The target is an HTH gntR-type domain-containing protein from Archaea.

Target sequence: MILITVNHNSRDPPYKQIYDQIVYSISIGNLRKGDVIPPSRILAGTLDVNYHTVNKAYQQLRENGIISLSKRRRYVVTEGNRDTRSVDEFFLKEEEIIDDAIARGLRDQEIIEAVKKILTARSKKRYGD

Starting minibinder sequence: MKITIKKIKYNGDTYHILTFESDSEDILEEVEKLVKKYKKKNKPALIVADYSDDGLKKVKVIL

Predicted complex (target, then binder):
Amino acid sequence: MILITVNHNSRDPPYKQIYDQIVYSISIGNLRKGDVIPPSRILAGTLDVNYHTVNKAYQQLRENGIISLSKRRRYVVTEGNRDTRSVDEFFLKEEEIIDDAIARGLRDQEIIEAVKKILTARSKKRYGD
Amino acid sequence: MKITIKKIKYNGDTYHILTFESDSEDILEEVEKLVKKYKKKNKPALIVADYSDDGLKKVKVIL
């Protein structure tokens, strides 16, 4: 079960809010590999947002390998295929986050503990809720 | 709680949009309980919550 909301007062544009909430739903196990998500037009009508807003979020999810378009023109959460290039691209982005944390004066152990807290929180929602 | 149902056909598929309206602060939990038993294996229920300052809560579900 997936919760999506759009806050028009957020500093994040609506397409990023939709993107981030779908990614979060996957991270906590509410949206699983092989699951079908609604067409962008149906979601846009339900959220009362412009179709192009949802389509932009869906296109970015496709480009990042998070969802794919099936033979029946349905968006599905990407099943089973870890692309090694996607892993490398992910870690390139993580380096920037780590560099920023170091520049802000966080110690190595504080950074490790923060990552562990996040992973534990996501795992607890997947298996404990 | 007020419940309305809208049926939409799109690209050969049928979607049911359920709108739940209540002044309860627990509307999201109540809706999650009701919808959980209707979840299809590979088609999760999508919840869209819209809260107003007037105390009326609206939750839409795509099935």

The structures and binding effects described here, however plausible, are computed predictions and not measurements.

In round 1, the predicted affinity of the E32Q+K36V variant comes out even with that of the starting design, which remains the parent (the best design so far). In the binder's first helix, glutamine rests against target M1 as glutamate did, while V36 only grazes that methionine. The charges removed appear to matter little.

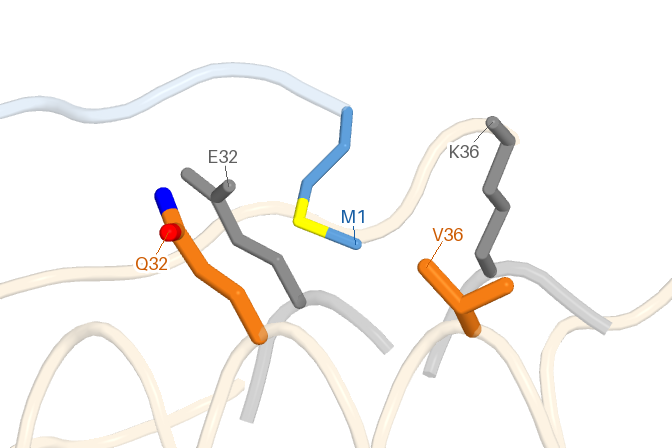
E32Q+K36V beside target M1, with old side chains gray, new ones orange and target residues blue. Only one of the repeated predictions is pictured each time, with dashes for its possible hydrogen bonds; the text counts only contacts that most of the models share.

Should the binder carry N42D+L46F, as in round 2, its predicted affinity holds steady, and the parent stays. On strand 3, phenylalanine keeps leucine's contacts with target I2, I4 and P38, and trades L43 for L31 and I37. Loop residue 42 loses its backbone hydrogen bond to target V36, so a gain and a loss may cancel.

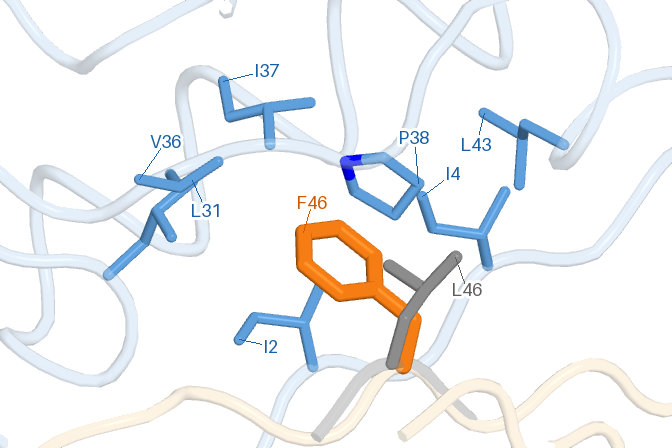
L46F among target I2, I4, L31, V36, I37, P38 and L43.

Round 3 modifies the binder through I17L+I62V, and its computed affinity falls. On strand 4, I62 lies against target P38, I42, L43 and T46, whereas the shorter valine reaches only I42 and T46. Position 17 is marginal with either side chain, making the reduced hydrophobic coverage at 62 the likelier cause.

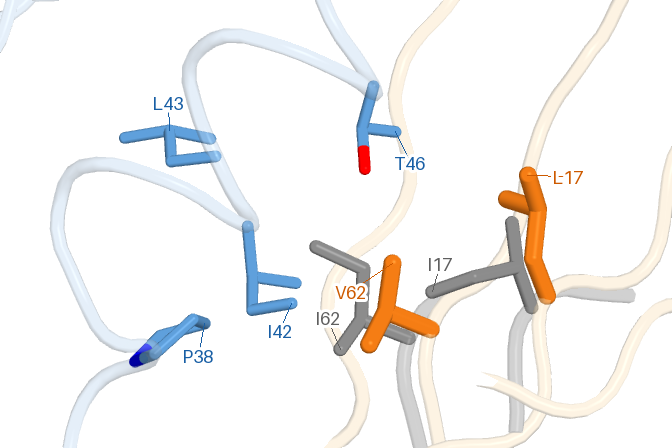
I62V and I17L with target P38, I42, L43 and T46.

Per the model, L28V+V48I in round 4 probably leaves recognition intact, and the parent is retained. The shortened helix residue 28 lets go of target L3, while I48 on strand 3 meets target T46 and L47 just as valine did. The L3 contact seems dispensable, and the extra carbon at 48 finds no new partner.

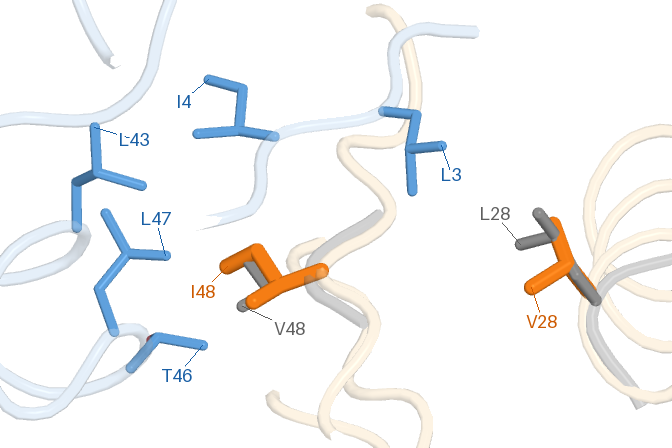
V48I and L28V with target L3, I4, L43, T46 and L47.

The predicted affinity of round 5's L46E+A49E variant comes out far behind the parent's. No reliable bound arrangement emerges, so new contacts cannot be read. In the parent, L46 sits among the nonpolar target residues I2, I4, P38 and L43, and A49 lies close to target residues 3 to 5. Burying a carboxylate at 46 would be costly, though either glutamate may contribute.

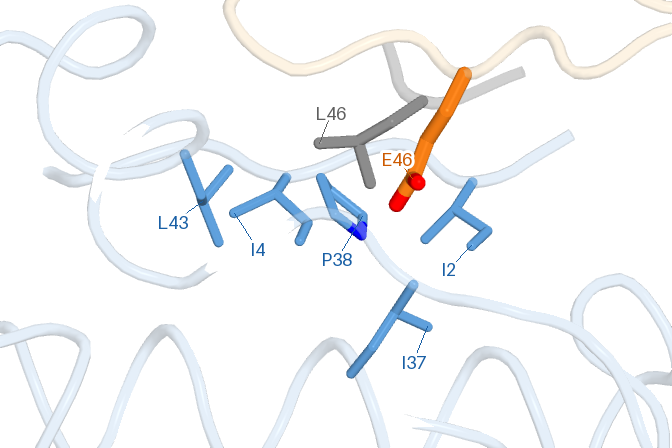
L46E, laid onto the earlier design's pose, with target I2, I4, I37, P38 and L43.

With P44H+I62Y in round 6, affinity is expected to fall sharply. The model cannot place this variant with confidence. The parent's loop residue P44 fits against target I2 and D35, and I62 against the surface around target I42. Larger, more polar rings may suit either site poorly.

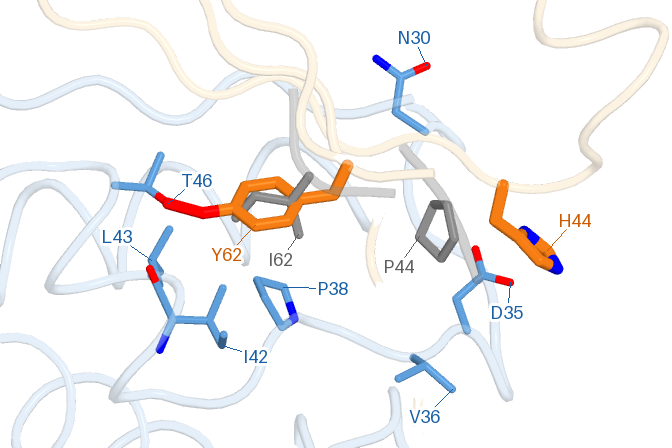
I62Y and P44H with target N30, D35, V36, P38, I42, L43 and T46.

Round 7 introduces Y15F+I47L+K60E, and predicted affinity falls. Each new residue keeps its partners on the target: F15 meets P39 and I42, E60 meets T46, and L47 meets M1 and L3 while its backbone bonds to I2 and I4. Elsewhere, binder I8 loses target I42, but P44 gains target L31 and A49 a backbone bond to target I4. These mixed shifts do not explain the decline.

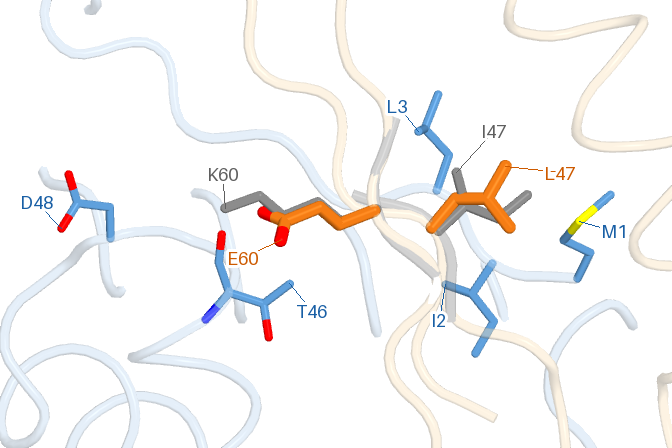
I47L and K60E with target M1, I2, L3, T46 and D48.

According to the model, L46Y+I62S in round 8 probably impairs recognition severely. There is no trustworthy complex to inspect. Both edits bring hydroxyl groups to the hydrophobic patch around target P38 and L43, and serine also gives up much of isoleucine's bulk. Since phenylalanine was tolerated at 46, an aromatic ring alone is unlikely to be the trouble.

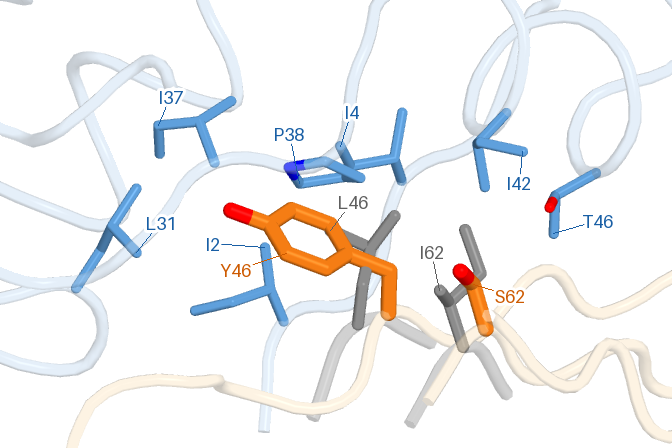
L46Y and I62S with target I2, I4, L31, I37, P38, I42 and T46.

In round 9, the K39D+D50F variant comes out ahead in predicted affinity and becomes the parent. Neither original loop residue makes a lasting contact with the target. Now D39 rests against target M1 and hydrogen-bonds to its backbone, while F50 lays a nonpolar ring against target L47. Either addition could account for the gain.

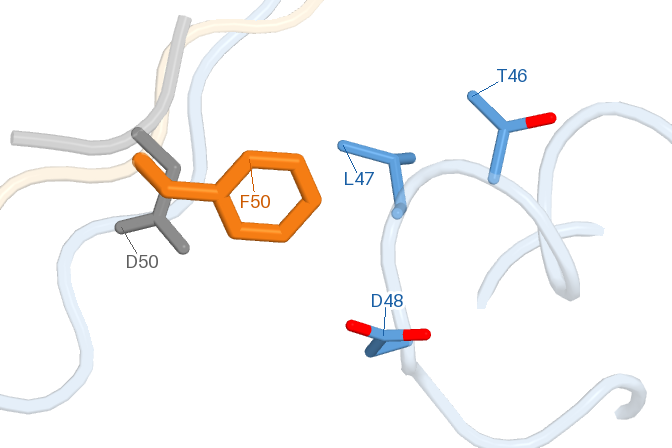
D50F with target T46, L47 and D48.

Should this parent carry E32M+L46F, as in round 10, its predicted affinity rises, and both edits are kept. M32 offers target M1 a nonpolar neighbor in place of a charged one. F46 holds target I2, I4 and P38 and exchanges L43 for I37, plausibly filling the patch more fully. L46F was also part of an even result in round 2, so its own share is uncertain.

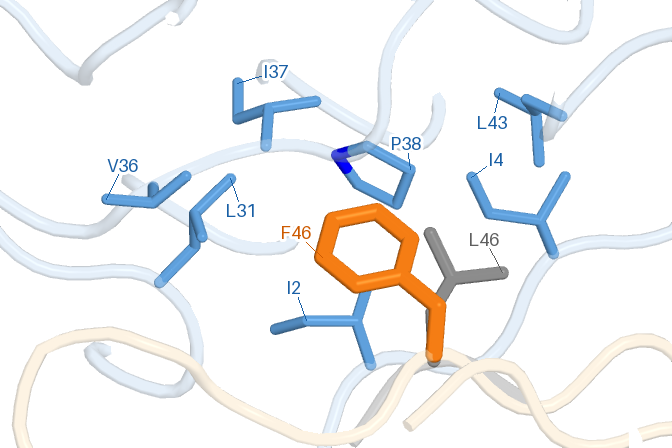
L46F with target I2, I4, L31, V36, I37, P38 and L43.

Round 11 alters the binder through D13N+K60N, and its modelled affinity drops. On strand 2, D13 forms a salt bridge with target R74, which neutral asparagine can only lean against. N60 adds a hydrogen bond to the backbone of target T46, but binder I8 loses target I42 and A49 its bond to target T5. The missing charge pair is a plausible contributor.

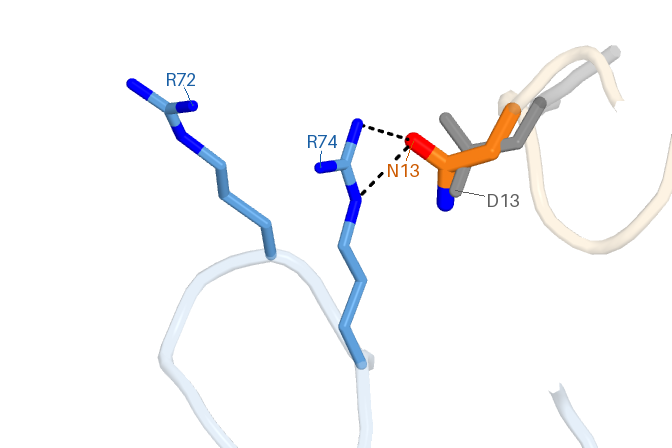
D13N with target R72 and R74.

Per the model, F46L+F50D in round 12 probably weakens recognition. Both positions revert to their starting residues. L46 regains target L43 but gives up I2 and I37, and D50 abandons target L47 and D48. This suggests that at least one of the aromatic rings is useful, without showing which.

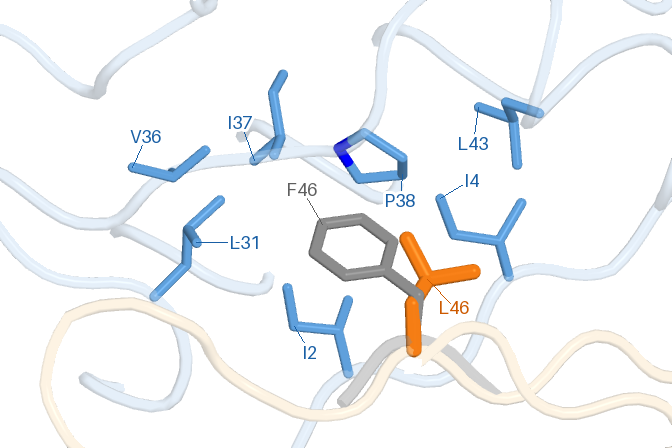
F46L with target I2, I4, L31, V36, I37, P38 and L43.

Set against the parent, round 13's Y10E+I47V variant comes out even in predicted affinity and is not adopted. On strand 1, E10 still touches target P39 and I42 and replaces tyrosine's packing against target R41 with a salt bridge, perhaps a fair exchange. V47 preserves the contacts with target M1 and L3 and the backbone bonds that pair the two proteins' strands.

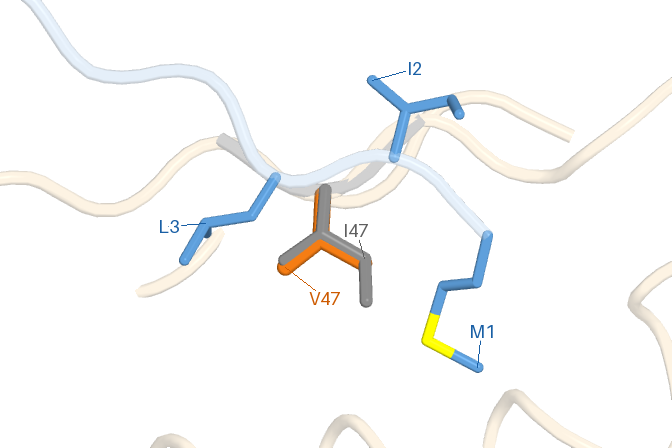
I47V with target M1, I2 and L3.

Given P44I+I62A in round 14, the binder's affinity is predicted to fall steeply. Alanine at 62 loses hold of the target altogether, and residue 44 shifts from target I2 and D35 to V36. Binder N42 and A49 also lose their backbone bonds to target V36 and I4, and M32 leaves target M1. The disturbance thus appears to spread across the interface.

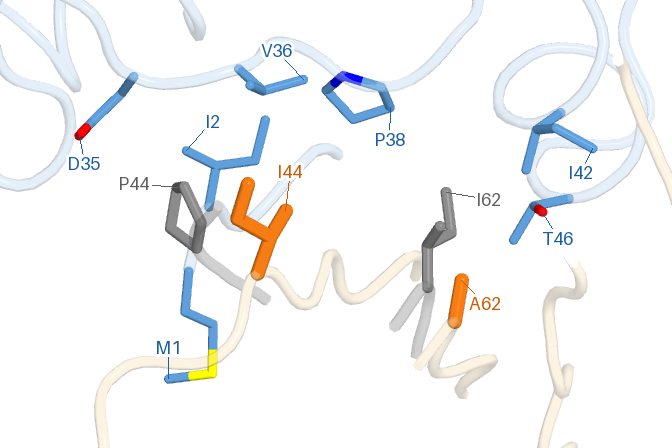
P44I and I62A with target M1, I2, D35, V36, P38, I42 and T46.

Round 15 brings V35G+N42T, and computed affinity declines. T42 keeps the backbone bond to target V36 but lacks the one N42 makes to target D35 in this parent, and binder Y51 loses target T5. Residue 35 only brushes target M1 before and after, although glycine may destabilize the binder's helix.

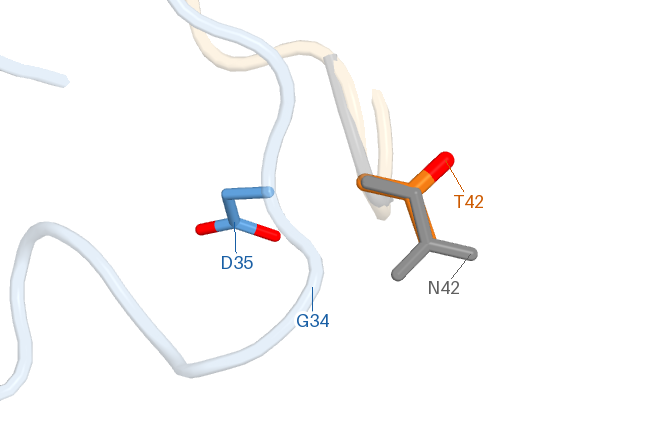
N42T with target G34 and D35.

In the model, I17V+K41P+A49P in round 16 probably enhances recognition, and the variant becomes the parent. P49 packs against target T5 and keeps a backbone bond to it, but, lacking an amide hydrogen, forfeits the bond to target I4. V17 stays marginal and P41 has no stable target contact. Binder M32 gains target L3 as L28 loses it, while F46 loses target I4 and Y51 loses target T5. The contacts hardly explain the gain; the prolines may stiffen the binder in its bound shape.

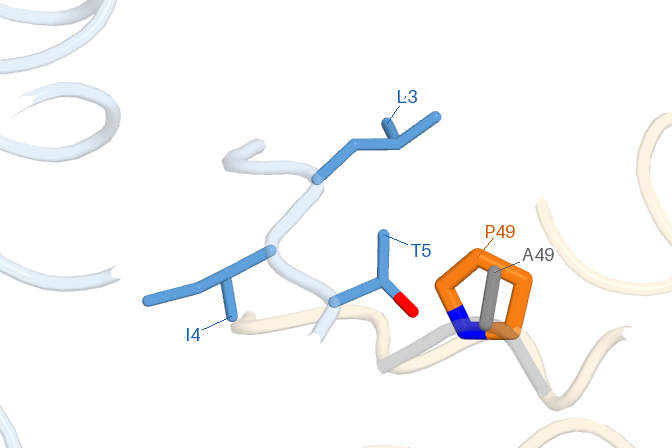
A49P with target L3, I4 and T5.

The predicted affinity of round 17's Y10A+I27L+K43R variant comes out level, leaving the parent in place. Alanine surrenders most of tyrosine's contact with target P39, R41 and I42, and L27 stays clear of the interface. R43 settles against target V36, and binder N11 bonds to the backbone of target R73, which may compensate.

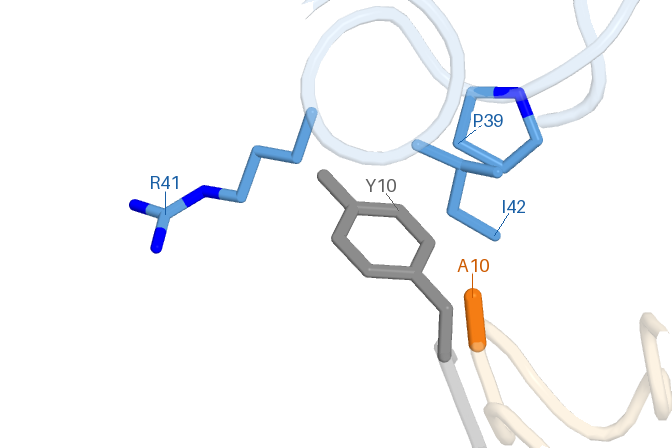
Y10A with target P39, R41 and I42.

Should the binder carry D13L+P41V+I47R, as in round 18, its predicted affinity falls far below the parent's. Leucine cannot form the salt bridge to target R74, and V41, like proline, makes no lasting contact. R47 retains target M1 but loses L3 and the backbone bonds to I2 and I4, while binder N42 releases target V36. Disrupted strand pairing is a likely cause, although the edits cannot be separated.

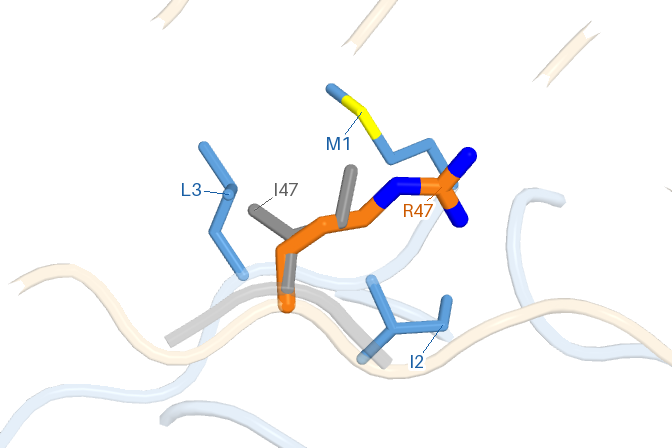
I47R with target M1, I2 and L3.

The best design comes from round 16 and carries I17V+E32M+K39D+K41P+L46F+A49P+D50F. Its interface is modelled with confidence, and its predicted affinity is far above that of the starting design.

Final sequence: MKITIKKIKYNGDTYHVLTFESDSEDILEEVMKLVKKYDKPNKPAFIVPFYSDDGLKKVKVIL

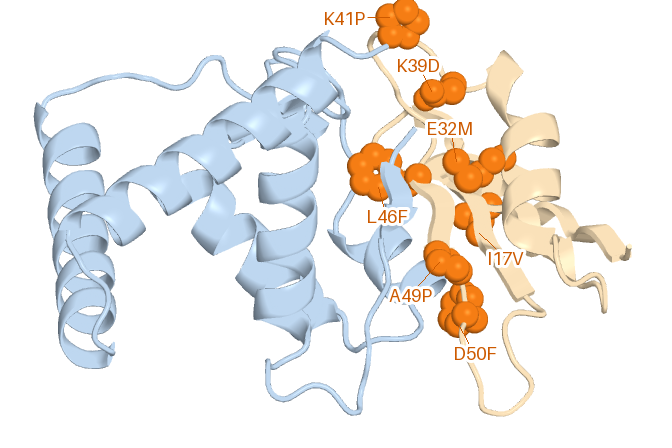
The final complex, with the target pale blue, the binder pale orange and side chains that differ from the start as orange spheres.

For this target, the predictions favor a binder whose residues 45 and 47 pair through the backbone with target I2 and I4, with a branched hydrophobic side chain such as isoleucine or valine at 47. The nonpolar surface around target P38 calls for phenylalanine or leucine at binder position 46 and isoleucine at 62, with proline nearby at 44. Every variant replacing I62 falls behind, though each carries a second edit. At the edges, the favored binder residues are M32 and D39 against target M1, P49 against target T5, F50 against target L47, N42 beside target V36 and an acidic residue at 13 facing target R74. Position 10 appears permissive. The predictions argue against charged or hydroxyl-bearing side chains at 46, arginine at 47, smaller or more polar residues at 62, and glycine at helix position 35.